Side-chain replacements in a minibinder against a Sphingopyxis cupin domain protein

The target is the (S)-ureidoglycine aminohydrolase cupin domain-containing protein from Sphingopyxis, possibly a single domain of it.

Target sequence: MVGKAIVAVPNAPKEGKMDTNRTTAPHKLVPLDPAVAIDGLHPLPDPEGAVVQGGARSFYRSADGQIDVGVWQGSAGRVAIAAYPSDELWHIVSGKVYFVSETGEAQSFGAGDCFVLPKGYSGTAEFSDNFRKVYAMSPALGTV

Starting binder sequence: MLTKEELRELILEKIKSEYAMAASHSSPPLDDISEEELREYVREWLREEGEKFPNVEVIIFNLSKDLAEDGYFVKKELYGAFAEAVMEYLEQ

All structures and binding effects described here are predicted by computation, and none has been measured.

(1) M21L replaces a methionine in the binder's first helix that rests against the target's Tyr84, Pro85 and Met137. The mutant is expected to be a stronger binder than the starting design and becomes the reference, the best design so far. Leucine keeps the same partners, while the binder settles differently and its His25 gains a hydrogen bond to target Lys133. A less flexible hydrophobic side chain may suit this nonpolar patch.

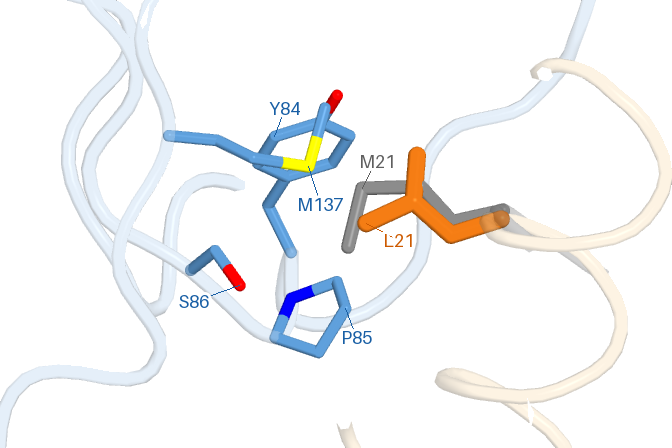
M21L beside target Tyr84, Pro85 and Met137, with the old side chain gray, the new one orange and target residues blue. Throughout, dashed lines are the polar contacts of just the one model drawn; the text follows the consensus of the predictions, so the two can differ.

(2) E49N changes a glutamate in the second helix that forms a salt bridge with target Arg22. The replacement is predicted to be neutral, and the reference stands. Asparagine finds no lasting partner and the binder moves somewhat, suggesting that the salt bridge contributes little.

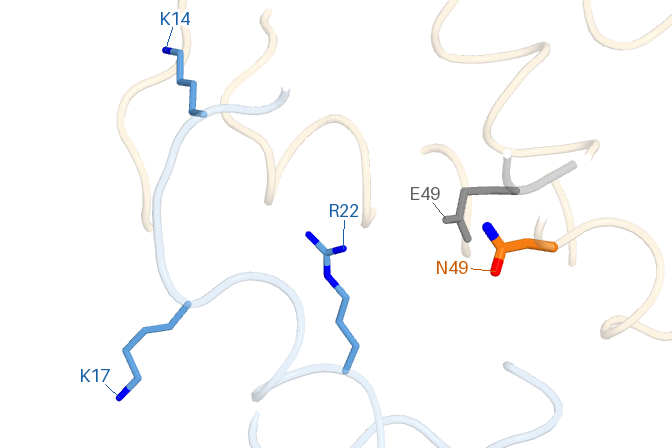
E49N with target Lys14, Lys17 and Arg22.

(3) K65L affects a third-helix lysine that lies against target Arg61 and Asp68 and pairs with the latter's charge. Predicted affinity is lower, so the mutant is set aside. In a shifted arrangement, leucine still touches both residues but cannot form the salt bridge, which probably accounts for the loss.

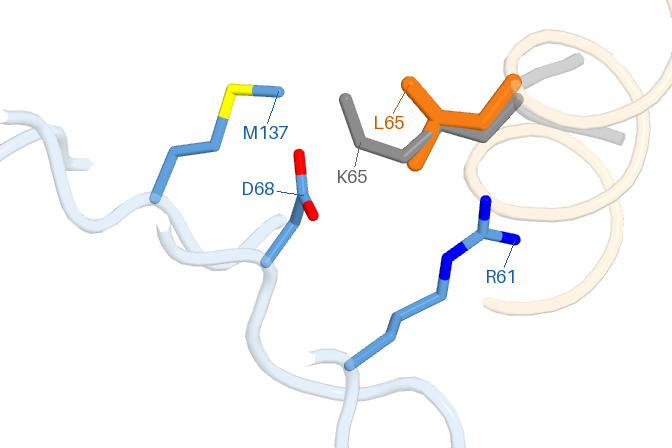
K65L with target Arg61, Asp68 and Met137.

(4) A20K+F53M+K65L combines that replacement with changes to binder Ala20, which touches target Pro45, and the loop residue Phe53, which lies over target Asp64 and Gly65. The modelled interaction is about as strong as before, and the reference is retained. Lys20 hydrogen-bonds to the backbone of target Ala80, Met53 keeps phenylalanine's partners, and Leu65 also reaches target Met137. These new contacts may offset the missing salt bridge.

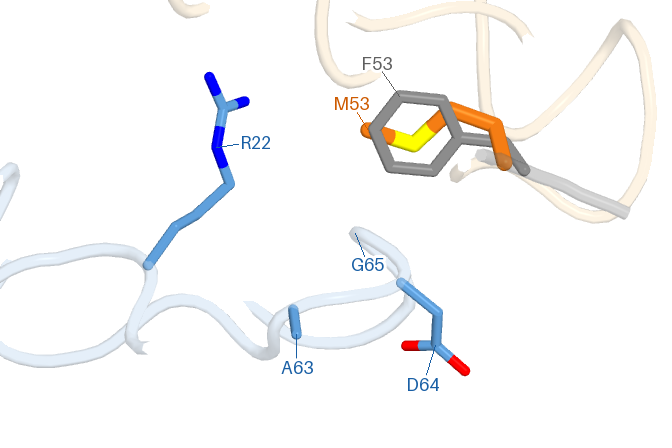
F53M with target Arg22, Ala63, Asp64 and Gly65.

(5) L21F+F61M+K65E alters binder Leu21, on the target's Tyr84 and Pro85; Phe61, against its Asp68, Met137 and Pro139; and Lys65, paired with its Asp68. The mutant is predicted to bind far more weakly and is discarded. No reliable placement on the target emerges, so its contacts are unknown. Repulsion between Glu65 and target Asp68 is plausible, as is a poorer hydrophobic fit.

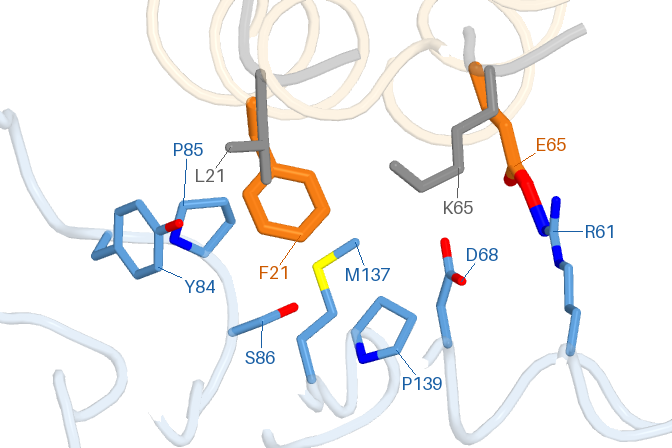
L21F and K65E with target Arg61, Asp68, Tyr84, Pro85 and Met137.

(6) E18N+S24N+E57L changes binder Glu18, against target Pro85; Ser24, which touches target Leu44 and makes a backbone hydrogen bond with Trp72; and Glu57, salt-bridged to target Lys119. Predicted affinity is much lower, and the reference stays. The complex cannot be modelled with confidence. Leucine cannot pair with the lysine and asparagine may crowd the serine's site, but these effects are not separable.

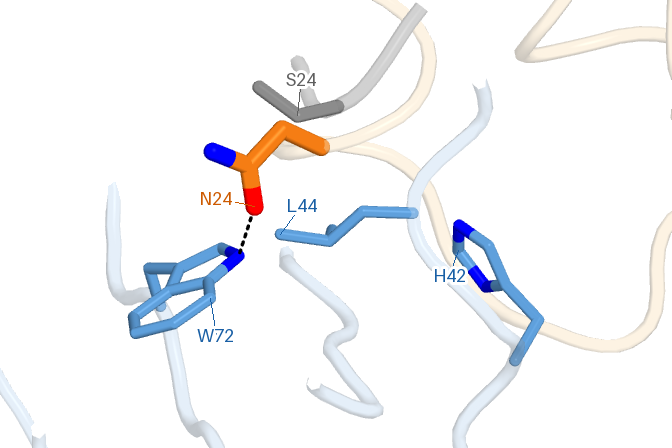
S24N with target His42, Leu44 and Trp72.

(7) E18Y+E48D+K65Y replaces binder Glu18, beside target Pro85; Glu48, which grazes target Lys14; and Lys65, the partner of target Asp68. The combination is predicted to be strongly deleterious and is dropped. Tyr18 hydrogen-bonds to the backbone of target Pro85 and reaches Pro139, Asp48 has no stable contact, and Tyr65 hydrogen-bonds to target Asp68. The loss of the salt bridge, and of the bond from binder His25 to target Lys133, may outweigh these additions.

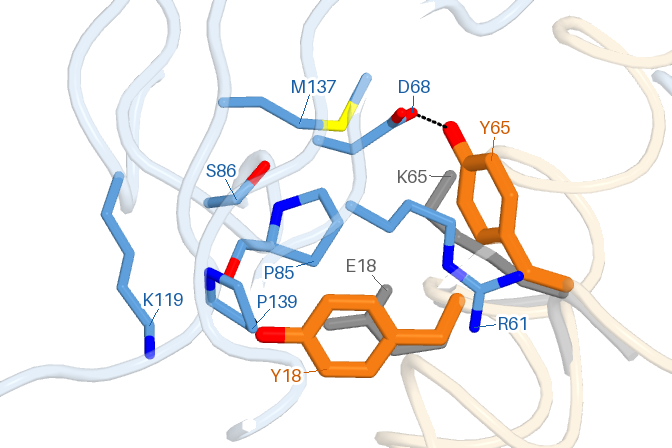
K65Y and E18Y with target Arg61, Asp68, Pro85 and Pro139.

(8) K65L+E69R+E84D changes the Lys65 that pairs with target Asp68, along with Glu69, a helical turn away and only brushing target Asp19 and Arg61, and Glu84, which has no lasting contact. The modelled interaction gets stronger, and this mutant becomes the reference. Despite its proximity to target Arg61, Arg69 forms a salt bridge with target Asp68 and hydrogen-bonds to Ser58 and Tyr135. Leu65 reaches target Met137, while Asp84 remains unengaged. As the binder adjusts, its Ser24 and His25 gain hydrogen bonds to target Trp72 and Glu88, respectively. Since K65L alone lowers predicted affinity, arginine probably takes over the charge pairing and leaves position 65 free for hydrophobic contact, although E69R is not tested alone.

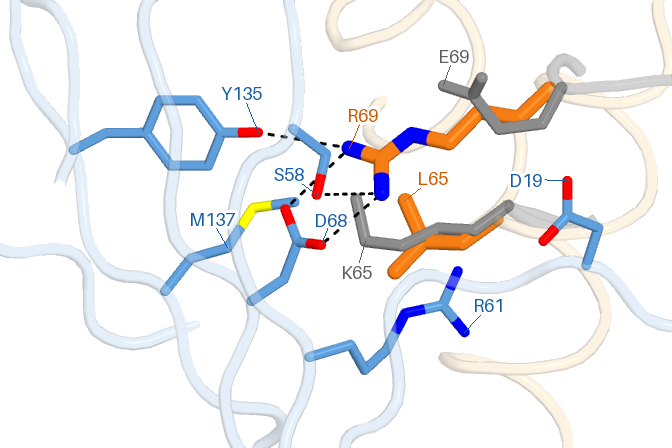
E69R and K65L with target Ser58, Arg61, Asp68, Tyr135 and Met137.

(9) E18Q+S24N+L65F alters binder Glu18, against target Pro85; Ser24, hydrogen-bonded to target Trp72; and Leu65, against target Arg61, Asp68 and Met137. This mutant is expected to be a weaker binder and is not kept. Each new residue retains the old partners, and Asn24 adds target Leu44. However, binder His25, Ser26 and Asp66 lose their bonds to target Glu88, Ala56 and Arg61, respectively. The larger side chains at 24 and 65 may disturb their neighbours.

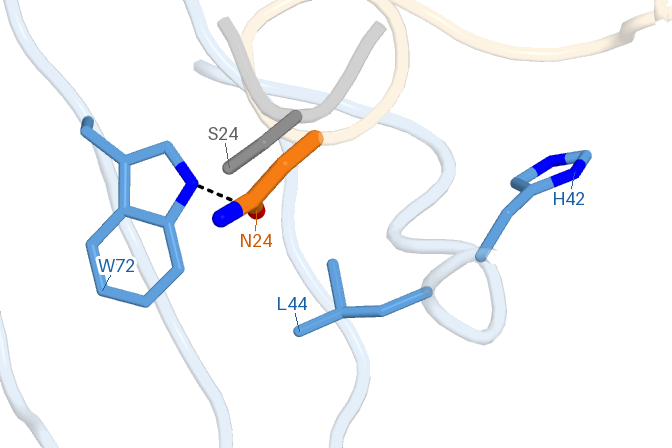
S24N with target His42, Leu44 and Trp72.

(10) V58I+R69L+Y72K replaces binder Val58, against target Gln66; Arg69, bonded to target Ser58, Asp68 and Tyr135; and Tyr72, a loop residue without a persistent partner. Predicted affinity falls sharply, leaving the reference in place. Ile58 adds target Pro139 and Lys72 remains unengaged, but Leu69 makes only glancing contacts in a displaced complex. Removal of arginine's polar network is the likeliest cause.

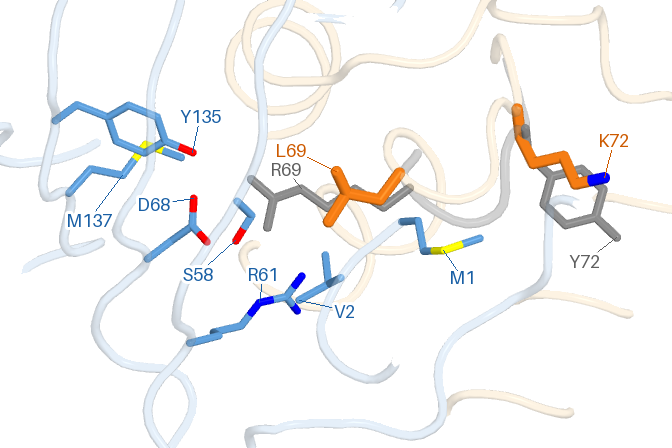
R69L and Y72K with target Ser58, Arg61, Asp68 and Tyr135.

(11) N55V+F61W+Y72D changes binder Phe61, which rests on target Met137 and Pro139, and the loop residues Asn55 and Tyr72, neither in regular contact. The mutant is expected to be a much weaker binder and is rejected. The loop positions stay unengaged, while Trp61 lies against target Leu141 instead. The binder is repositioned, and its residues 24 to 26 lose hydrogen bonds to target Trp72, Glu88 and Ala56. The larger ring may be hard to accommodate, though the loop replacements could also contribute.

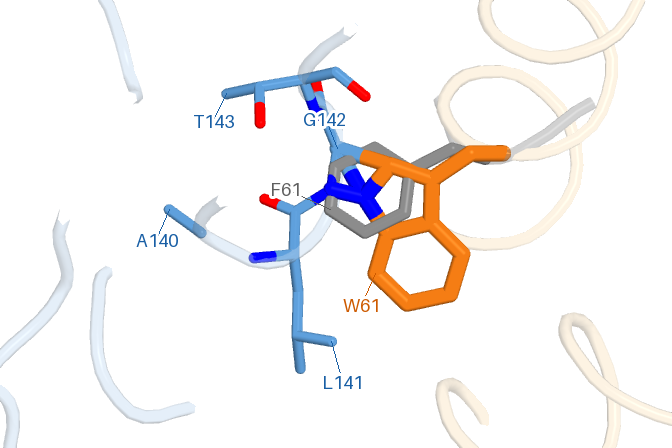
F61W with target Ala140, Leu141, Gly142 and Thr143, the old binder laid onto the new pose.

(12) H25R+Y41F+F61W replaces binder His25, which sits against target Trp72, Tyr135 and Met137 and bonds to Glu88; Tyr41, which skims target Pro10; and Phe61, on target Met137 and Pro139. The modelled interaction gets much weaker, so nothing is carried forward. Here Trp61 keeps its partners, while Phe41 has none. Arg25 forms a salt bridge with target Glu88 and hydrogen-bonds to Tyr84, but leaves Trp72 and approaches the positive Lys133. This site may suit a compact ring better than a long cation, although F61W confounds the comparison.

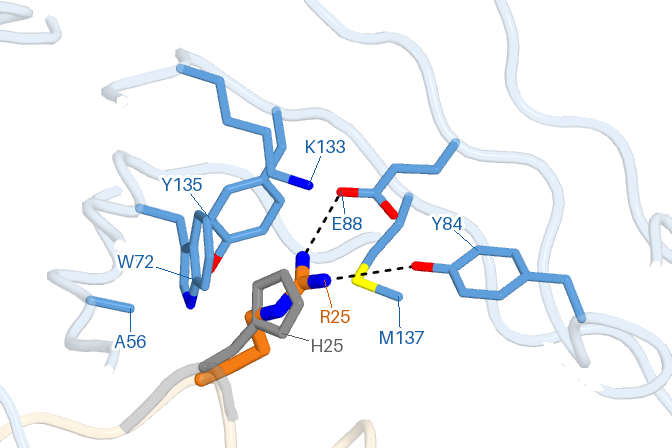
H25R with target Trp72, Tyr84, Glu88, Lys133, Tyr135 and Met137.

(13) R47L+E57R+R69E changes the unengaged binder Arg47 and reverses the charges of Glu57 and Arg69, which pair with target Lys119 and Asp68, respectively. The mutant is predicted to bind far more weakly, and the reference holds. Leu47 stays out of contact. Arg57 hydrogen-bonds to the backbone of target Ala140 and Val144 but lies near the like-charged Lys119, and Glu69 merely grazes target Asn21. Breaking the charge pairs probably explains much of the loss.

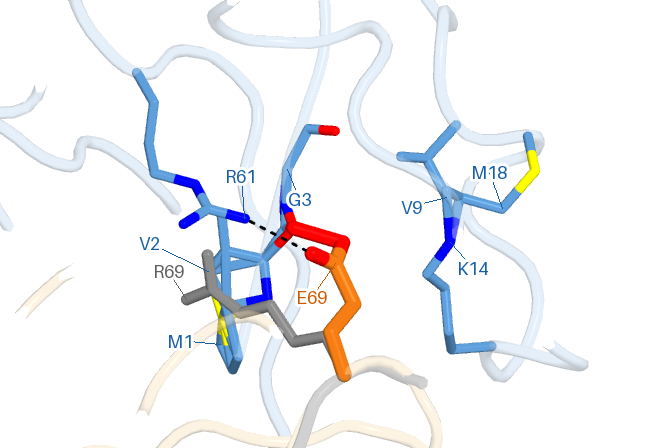
R69E with target Met1, Val2, Lys14, Met18 and Arg61.

(14) H25K+E44Y+D66L alters binder His25, in its site by target Trp72 and Glu88; Glu44, which has no stable partner; and Asp66, salt-bridged to target Arg61. These replacements are predicted to be highly deleterious and are abandoned. Modelling yields no dependable complex. Loss of the histidine ring, the aspartate's charge or both could be responsible.

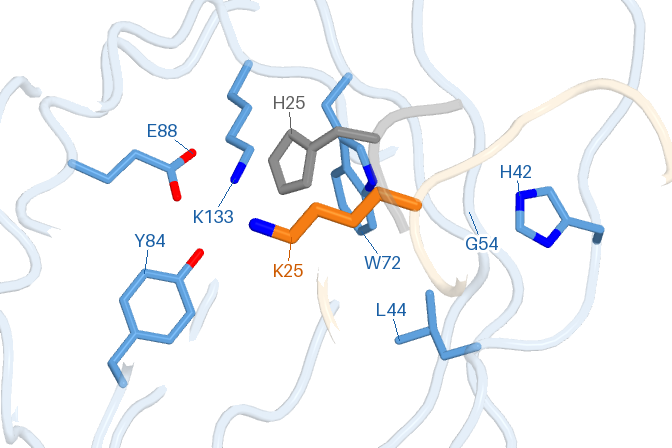
H25K with target Trp72, Tyr84, Glu88 and Lys133, the mutant laid onto the earlier design's pose.

(15) A23I+F53M+D70H replaces binder Ala23, which touches target Pro45 and makes a backbone hydrogen bond with His42; Phe53, over target Asp64 and Gly65; and Asp70, only lightly touching target Val9, Pro10 and Lys17. Predicted affinity is higher, and the mutant becomes the reference. Ile23 keeps alanine's contacts and also nestles against target His42, Met53 retains the same partners, and His70 hydrogen-bonds to target Asn11. Added nonpolar contact at position 23 is a plausible source of the gain, but no replacement is isolated.

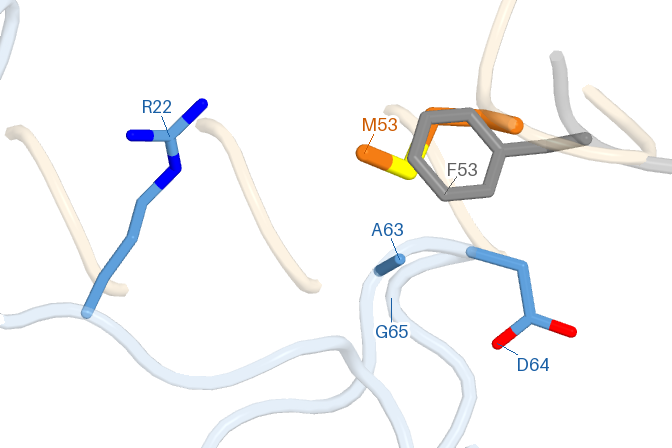
F53M with target Arg22, Ala63, Asp64 and Gly65.

(16) E18N shortens a first-helix glutamate that now only brushes target Pro85, Ser86 and Pro139. Predicted affinity is essentially unchanged, and the reference keeps glutamate. Asparagine remains at the fringe of target Pro85. This tolerance suggests that the loss in mutant 6 comes from S24N or E57L, although the backgrounds differ.

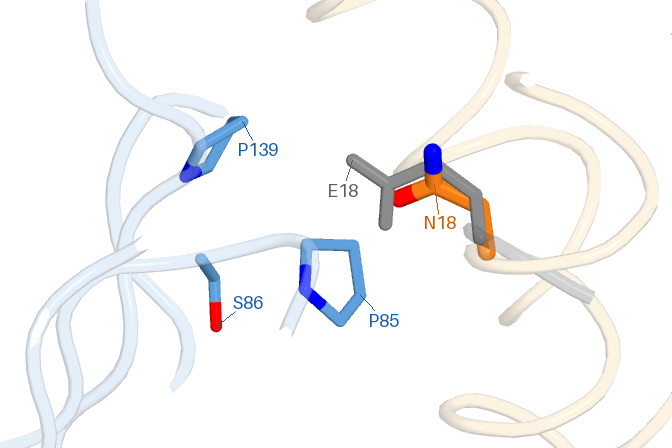
E18N with target Pro85, Ser86 and Pro139.

(17) H70F replaces the third-helix histidine bonded to target Asn11. The mutant is predicted to bind about as tightly as the reference, which is retained. Phenylalanine lies against target Val9 and Ala12 instead. Either this nonpolar contact substitutes for the hydrogen bond, or the position matters little.

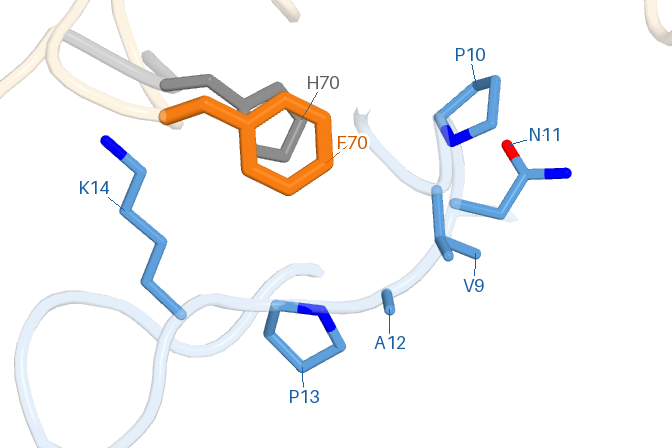
H70F with target Val9, Pro10, Asn11 and Ala12.

(18) K14R+H25T+Y72D changes binder Lys14, near the like-charged target Lys119; His25, against target Trp72, Tyr135 and Met137 and bonded to Glu88; and the unengaged Tyr72. Predicted affinity is far lower, and the mutant is not adopted. Its position on the target is too uncertain to assign contacts. Threonine is probably too short to replace the histidine ring, though Y72D also appears in the much weaker predicted interaction of mutant 11.

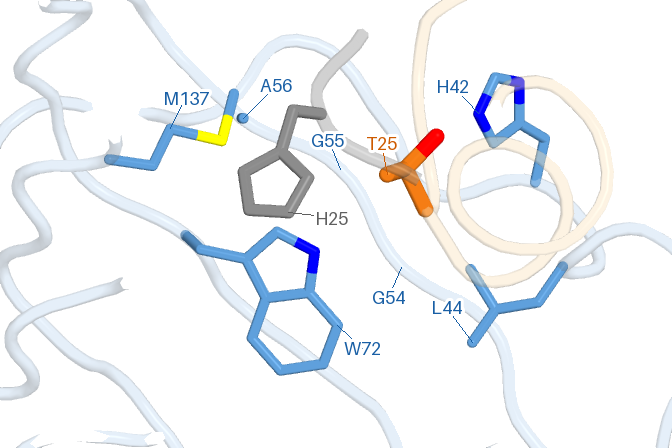
H25T with target His42, Leu44, Ala56, Trp72 and Met137, the mutant laid onto the earlier design's pose.

The best design overall is mutant 15, which carries M21L+A23I+F53M+K65L+E69R+D70H+E84D. It is expected to be a much stronger binder than the starting design, and its interface is modelled with confidence.

Final binder sequence: MLTKEELRELILEKIKSEYALAISHSSPPLDDISEEELREYVREWLREEGEKMPNVEVIIFNLSLDLARHGYFVKKELYGAFADAVMEYLEQ

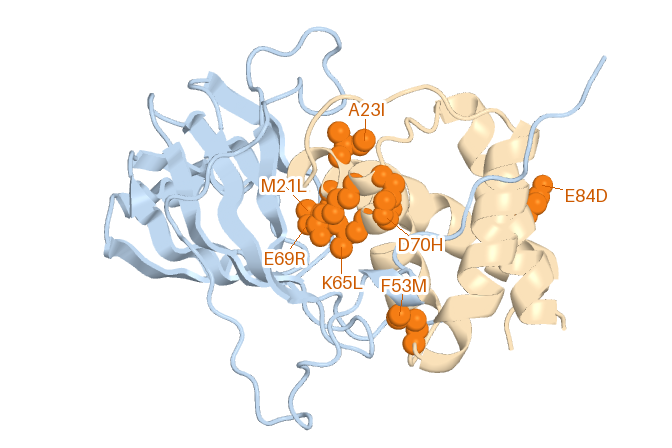
The final complex, with the target pale blue, the binder pale orange and side chains that differ from the start as orange spheres.

Against this target, the predictions favor moderately sized hydrophobic side chains around its Met137: binder Leu21 toward Tyr84 and Pro85, Phe61 toward Pro139, and Leu65 toward Arg61. They also favor histidine at binder position 25, where a polar ring can touch target Trp72 and Tyr135 while bonding to Glu88. Beside it, the best design has a small Ser24 bonded to target Trp72 and a branched Ile23 against target His42 and Pro45.

The predictions further favor a positive partner for target Asp68. Binder Lys65 can supply it, but the better combination places arginine at 69 and leucine at 65. Acidic side chains at binder positions 57 and 66 complement target Lys119 and Arg61. Binder positions 18, 49, 53 and 70 appear tolerant of at least some change.

The changes to avoid are removing or reversing those paired charges without compensation, replacing His25, and adding bulk at binder positions 21, 24, 61 or 65. Most of these warnings rest on combined replacements, so their individual effects on predicted affinity remain uncertain.